Side-chain changes in a minibinder against a Copia-like domain

A leucine on a target helix sits at the heart of this site, ringed by the binder's aromatic side chains. The target is a retrotransposon Copia-like N-terminal domain-containing protein from the NPAAA clade, possibly just one domain of it. All structures and outcomes here are predictions drawn from a modeled interface, not measurements.

Target sequence: MAAPNNNSNLKELMEFNTNSHLPIKLSGTNYSAWYKQCSALLIASDLEGFVTGTKKCPPATIVTGETTSPNPDHSLWIRQDKLIYLALLGSYDSEARSVIATSDMSYDAWTSLARAFSN

The 71-residue minibinder meets it with two helices and starts as: GSEDDEEDEDLLEQLERFIEKFEEALEYFKEFVEEYKDNGGVSDEEIEYLEELLKNYEKQLAALKEALEKQ

Co-folded model of the target and the binder:
């Protein structure tokens, strides 16, 4: 068992470097390239479900018998979503800014960008 | 999409809201970096990577704030 830094929650968190992982910045004319860049990274990291909505946010609390406590899976989900959301925020050019600004989460940002630019 | 007179005001307000969301998301990343550093077993290389990434995000945020002030 190799878990002295066994905070598995921290090891499950993935961050993205917008300079190296996301060099293509979303504009009004390059959505397809931007989408492929982001999708490839998210699929490789098993994080696509955050932007597609298939990975749902777990309940904020869990009940064990008579005890109610914070659910660590919820906190982990929120933190992972914010890291993805931050990367999306950092991967734009000016035209995408207004679309992203209407969202608070990666799913909303992703779907709003698809609606605004994919056609 | 028309480019009427309201878009300049909307763009400034959108930039302000974007900066607020960027700051909020960046706080989550800062917290992640601090917790990661506190958990032992962290290599110097991993710390340097995370701090460089944080610095890059902070540079983006600073550039956005500078652009807002030039308005």
């Amino acid at each position: 068992m190799a878990a002295p830094n066994n905070n598995s929650n921290l090891k499950e968190l993935m961050e993205f470097n917008t300079n190296s992982h996301l060099p293509i910045k979303l504009s009004g004319t390059n959505y397809s390239a931007w989408y492929k860049q982001c999708s490839a990274l998210l699929i490789a990291s098993d994080l696509e479900g955050f932007v597609t909505g298939t990975k749902k946010c777990p309940p904020a609390t869990i009940v064990t018998g008579e005890t109610t406590s914070p659910n660590p899976d919820h906190s982990l989900w929120i933190r992972q979503d914010k890291l993805i959301y931050l990367a999306l925020l950092g991967s734009y050019d000016s035209e995408a800014r207004s679309v992203i600004a209407t969202s608070d989460m990666s799913y909303d940002a992703w779907t709003s960008l698809a609606r605004a630019f994919s056609n | 999409g028309s480019e009427d007179d309201e878009e300049d005001e909307d763009l400034l307000e959108q930039l302000e809201r974007f900066i607020e969301k960027f700051e909020e998301a960046l706080e989550y990343f800062k917290e992640f970096v601090e917790e990661y550093k506190d958990n032992g077993g962290v290599s110097d290389e991993e710390i340097e990577y995370l701090e460089e990434l944080l610095k890059n995000y902070e540079k983006q945020l600073a550039a956005l704030k500078e652009a807002l002030e030039k308005q």

Each variant is compared with the parent, the best design so far, and replaces it only by ranking better. Changes are always in the binder.

What happens with Y36H, which replaces a helix 1 tyrosine that grazes target L10? The variant ranks worse. It cannot be placed reliably on the target, so contacts do not explain the loss.

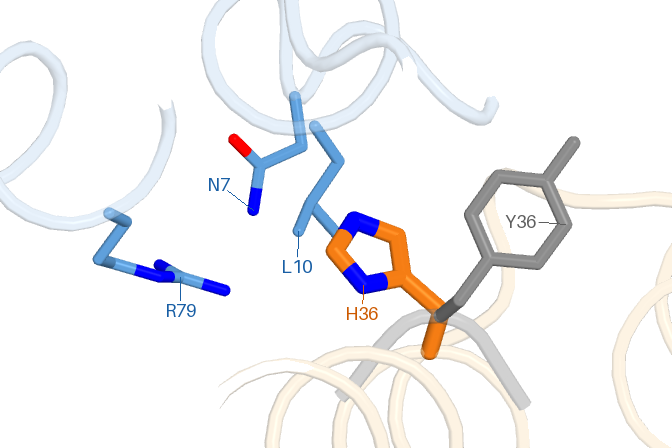
Y36H laid onto the parent's pose near target N7, L10 and R79, with the old side chain gray, the new one orange and target residues blue. Throughout, dashed lines are the polar contacts of just the one model drawn; the description keeps to bonds found in a majority of the models.

How does N39Q fare, lengthening a helix 1 amide that brushes target N5, N7 and L10? It is predicted to be neutral, and N39 stays. Glutamine only skims L10, suggesting that neither amide contributes much at this edge.

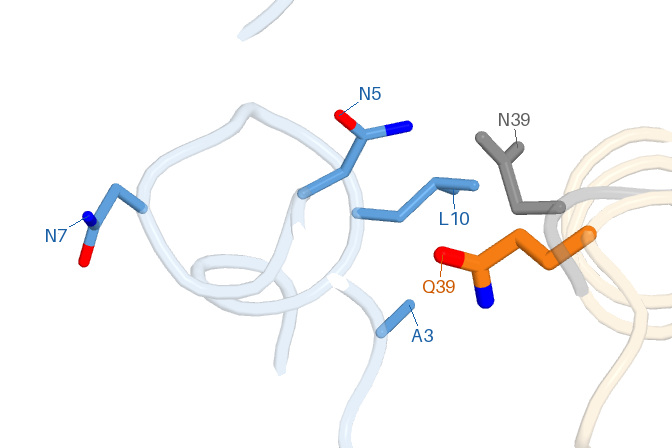
N39Q with target A3, N5, N7 and L10.

Binder Q14, on helix 1, lightly touches target S98 and A101, so what does Q14Y do? Predicted affinity decreases. The model finds no dependable binding arrangement; the long, rigid ring may be hard to accommodate here.

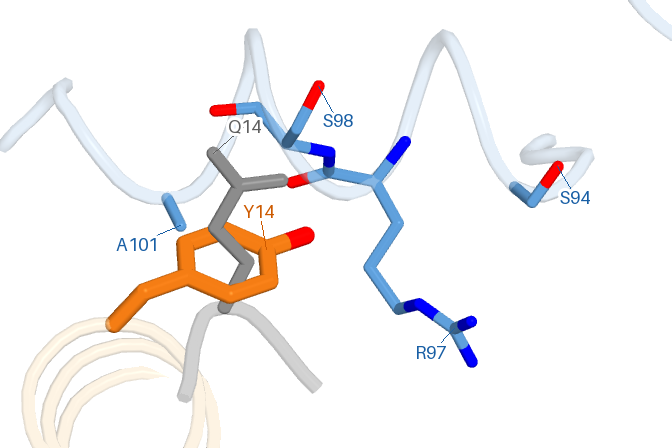
Q14Y with target S94, R97, S98 and A101.

What about Q14I, at the same glutamine beside target S98 and A101? It ranks better and becomes the parent. Isoleucine rests against S98, and a compact nonpolar group probably fits this surface better than a flexible amide or a large ring.

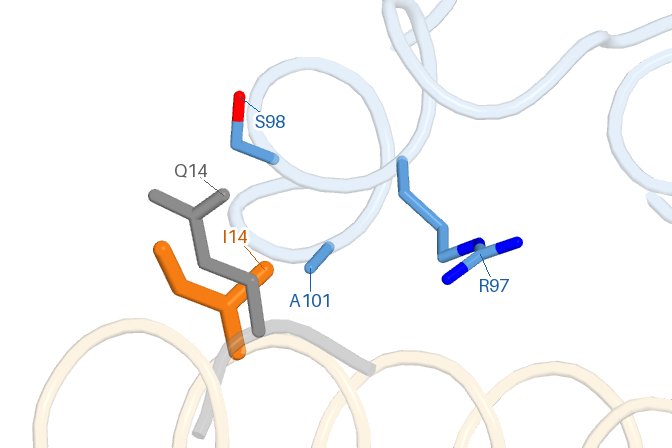
Q14I with target R97, S98 and A101.

How does Y36H fare in this parent, where the tyrosine lies against target L10? The predicted effect is strongly negative. Again the complex is too uncertain to interpret. Histidine may lack the surface to cover L10 or to support the binder's own fold.

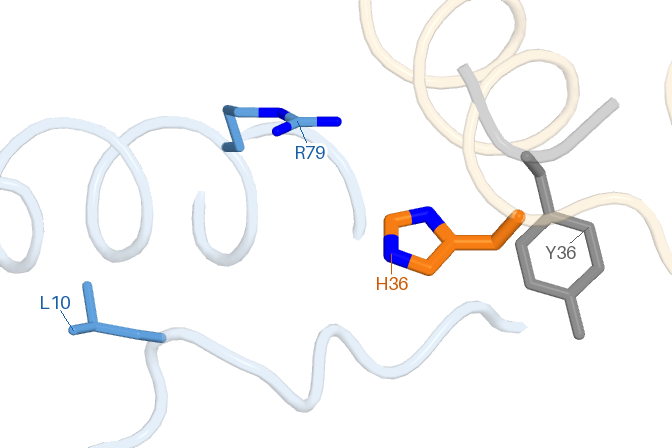
Y36H with target L10 and R79.

What comes of F32Y, adding a hydroxyl to a helix 1 ring that contacts target L10, L13 and E15? It is predicted to be beneficial and is kept. Tyrosine lies against target L13, E15 and L83, and hydrogen-bonds to E15 and the L13 backbone. These additions seem to outweigh the L10 contacts lost by this position and binder Y36.

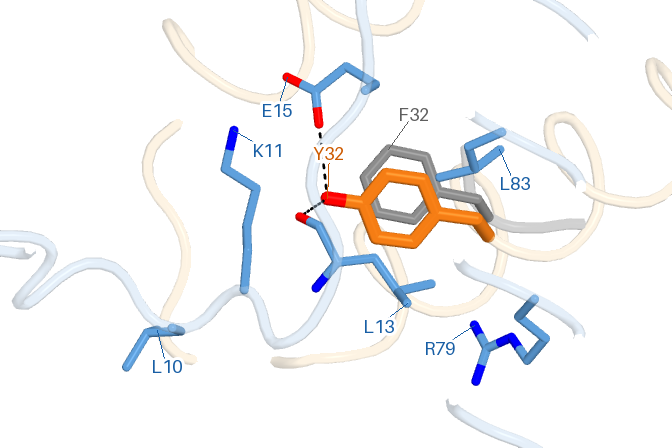
F32Y with target L10, L13, E15 and L83.

On helix 2, binder L53 leans on target E15, F16 and N17, so what follows from L53T? Predicted affinity increases, and the change carries forward. Threonine hydrogen-bonds to N17, while binder L64 gains contact with target Y92. A small hydroxyl-bearing residue likely suits this largely polar loop better than a hydrophobic one.

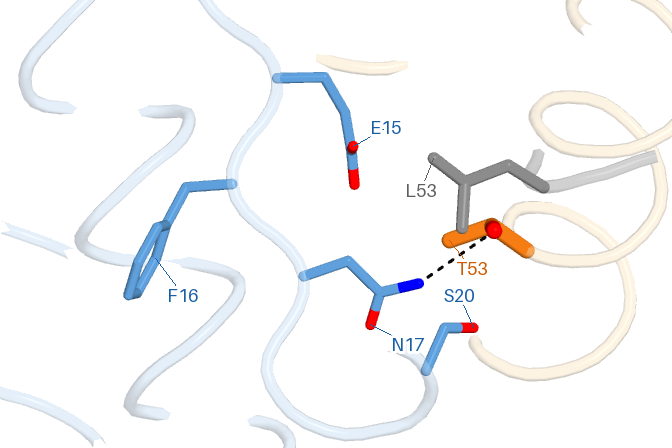
L53T with target E15, F16, N17 and S20.

What does A25Y do to a helix 1 alanine that sits against the target's central leucine, L86? The variant ranks far worse. Tyrosine reaches target K82, Y85 and L86 and hydrogen-bonds to the D104 backbone, but binder R17, Y28 and L64 lose their respective contacts with target A101, I78 and Y92. Bulk in the middle probably disturbs the seating of both helices.

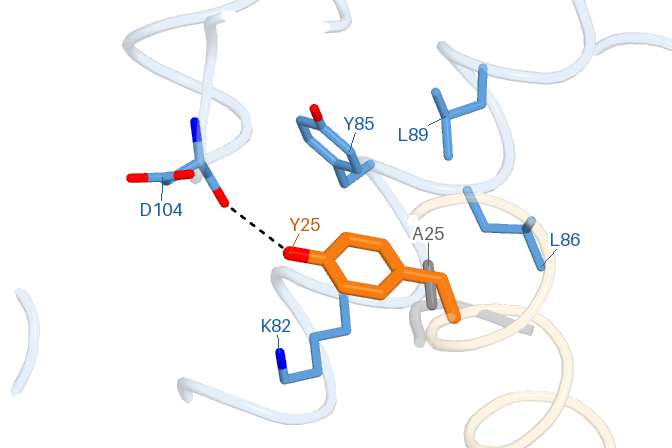
A25Y with target K82, Y85, L86 and D104.

How about Q60N, shortening a helix 2 glutamine that hydrogen-bonds to the backbone of target G90? It is predicted to be deleterious. Asparagine merely brushes target K25 and G90, apparently too short to make the bond. Binder K21 gains contact with target S103, but contacts with target Y92 and R97 are lost.

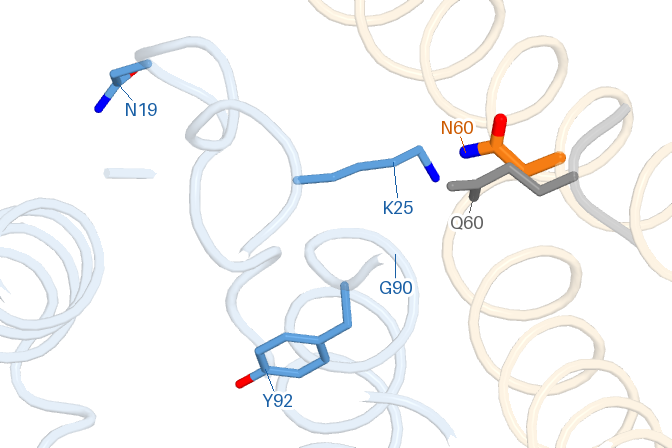
Q60N with target N19, K25, G90 and Y92.

Binder K21, on helix 1, touches target Y85, hydrogen-bonds to the S103 backbone and forms a salt bridge with D104. What is the effect of K21A? Predicted affinity decreases sharply. Alanine retains only the Y85 contact. Helix 2 gains contacts along target F16 to T18, but these apparently cannot replace the lysine's polar interactions.

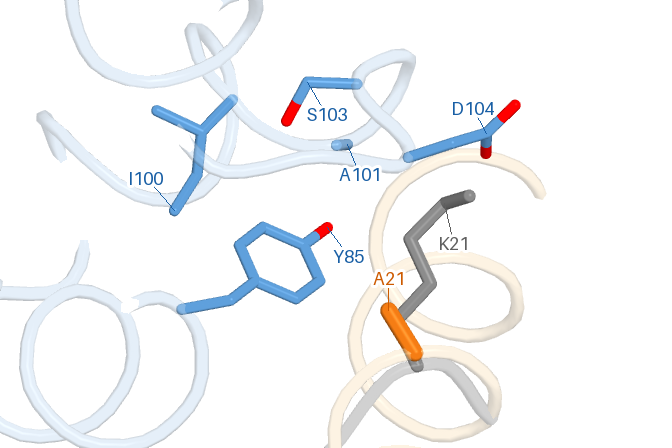
K21A with target Y85, S103 and D104.

What if A25I puts a branched side chain in place of the alanine facing target L86? It is predicted to be very harmful. No trustworthy pose emerges, though this result and A25Y together suggest there is room for only a small residue.

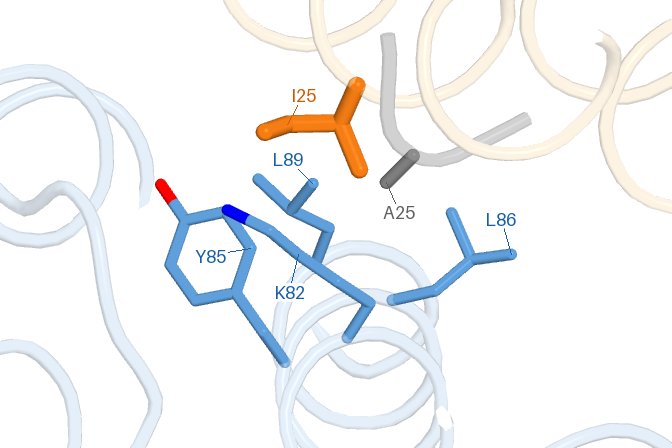
A25I with target K82, Y85, L86 and L89.

Binder A67, near the end of helix 2, has no consistent target contact, so what does A67E bring? The predicted effect is positive, and this variant becomes the parent. Glutamate forms a salt bridge with target R97, its length and charge presumably engaging a partner beyond alanine's reach.

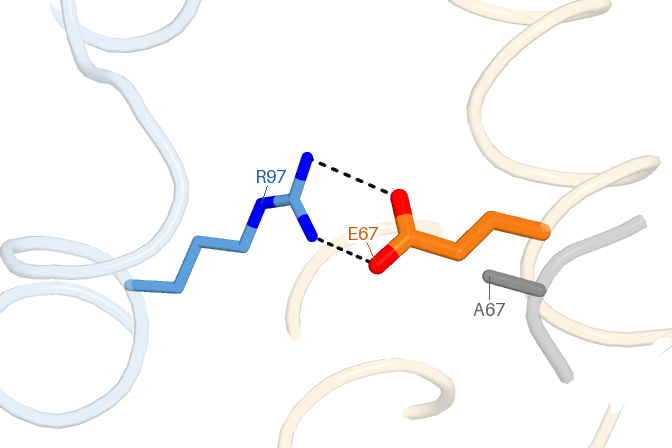
A67E with target R97.

How does E24D fare, shortening a helix 1 acid that pairs with target K82? It ranks about the same, so E24 stays. Aspartate keeps the salt bridge, and binder F29 gains contact with target E15. The target's flexible lysine can probably meet either acid.

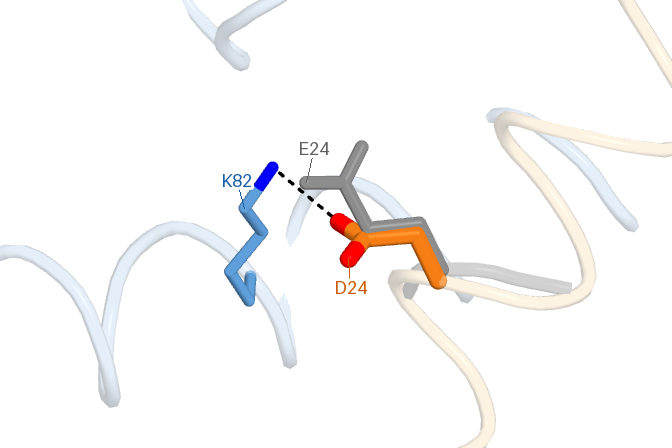
E24D with target K82.

What happens when T53F replaces the threonine that hydrogen-bonds to target N17? The variant ranks far worse. Phenylalanine touches target E15, F16, N17 and H21, but the hydrogen bond is gone, and binder Y49 loses its own bonds to E15 and N17. The ring likely crowds a polar network worth more than the added surface.

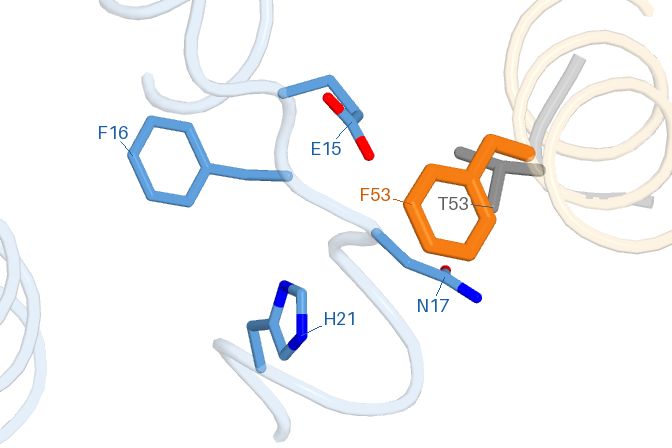
T53F with target E15, F16, N17 and H21.

And R17K, at a helix 1 arginine that rests on target A101? The change is predicted to be harmless but is not adopted. Lysine scarcely reaches A101, which suggests that this contact counts for little.

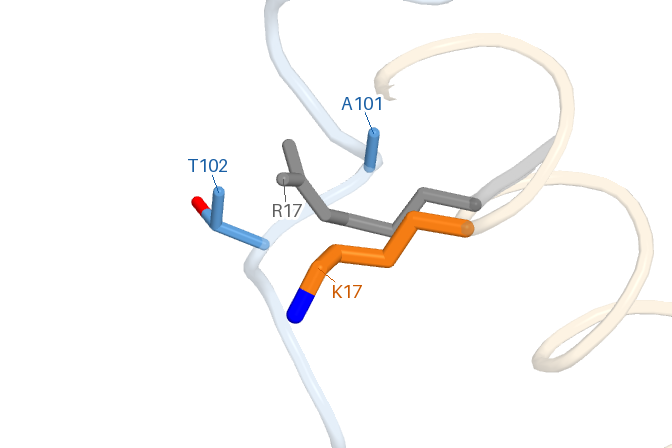
R17K with target A101 and T102.

What does K21R do where lysine contacts target Y85 and A101, bonds to the S103 backbone and pairs with D104? Predicted affinity is essentially unchanged, and K21 remains. Arginine preserves the Y85 contact, hydrogen bond and salt bridge, so either long, positive side chain seems to serve.

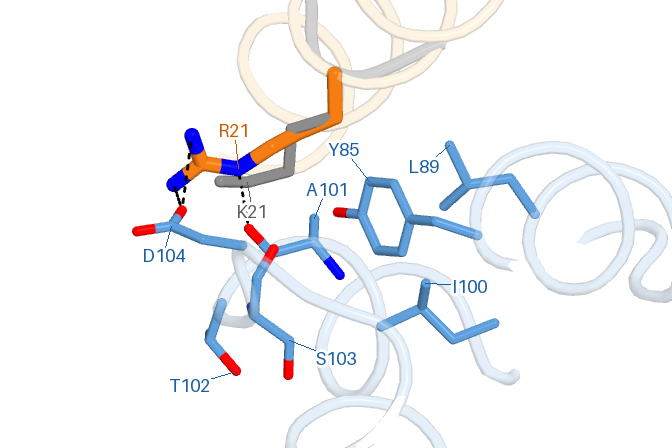
K21R with target Y85, A101, S103 and D104.

Binder Y28, on helix 1, lies across target I78, R79 and K82, so how does Y28E fare? It is predicted to be harmful. Glutamate forms a salt bridge with R79 and still touches K82, but leaves I78. Despite some gains elsewhere, binder Y32 and Y49 lose interactions with target E15, and binder E46 comes close to that like charge. The ring's broad surface probably seats the helix better than an extra ion pair does.

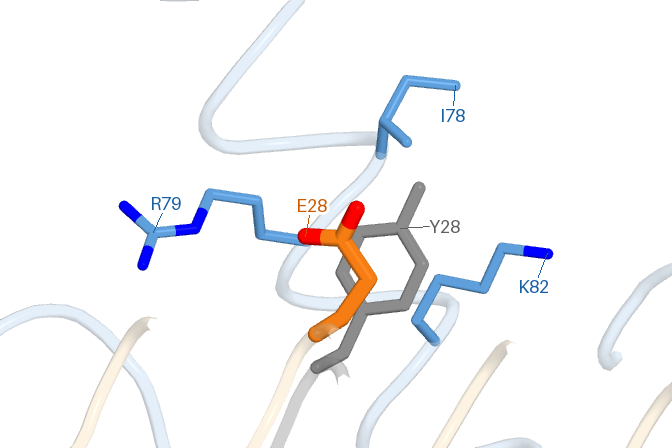
Y28E with target I78, R79 and K82.

What of K21S, putting a short hydroxyl-bearing side chain where lysine engages target Y85, A101, S103 and D104? The variant ranks worse. Serine touches only Y85 and, like alanine, appears to lack the reach and charge needed for S103 and D104.

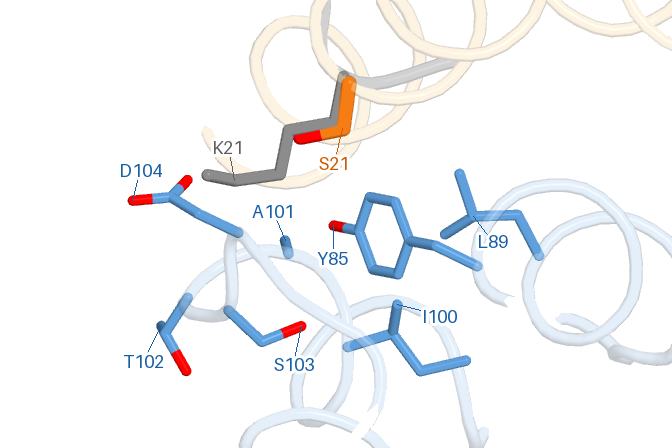
K21S with target Y85, A101, S103 and D104.

The best design overall carries Q14I, F32Y, L53T and A67E. It ranks far better than the start, and its interface is predicted with confidence. Its sequence is: GSEDDEEDEDLLEILERFIEKFEEALEYFKEYVEEYKDNGGVSDEEIEYLEETLKNYEKQLAALKEELEKQ

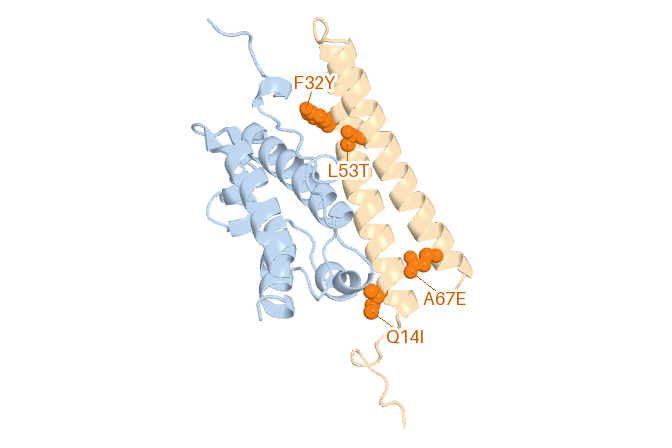
The whole final complex, with the target pale blue, the binder pale orange and side chains that differ from the start as orange spheres.

What does this target want from a binder? The predictions favor a hydrophobic middle, with binder F18, F22, L26, F29 and Y57 covering target L83, L86, L89 and I100 around a small alanine at position 25. On the flanks they favor isoleucine at 14 and tyrosines at 28, 32 and 36, although the hydrogen bonds first seen for Y32 are absent from the final model and the role of Y36 is unclear.

Around that middle, they favor polar side chains of matching reach: lysine or arginine at 21 for target S103 and D104, threonine at 53 for target N17, glutamine at 60 for the target G90 backbone, and glutamate at 67 for target R97. Either acid serves at 24. They disfavor bulk at 25, the aromatic rings tried at 14 and 53, shorter side chains at 21 and 60, glutamate at 28 and histidine at 36.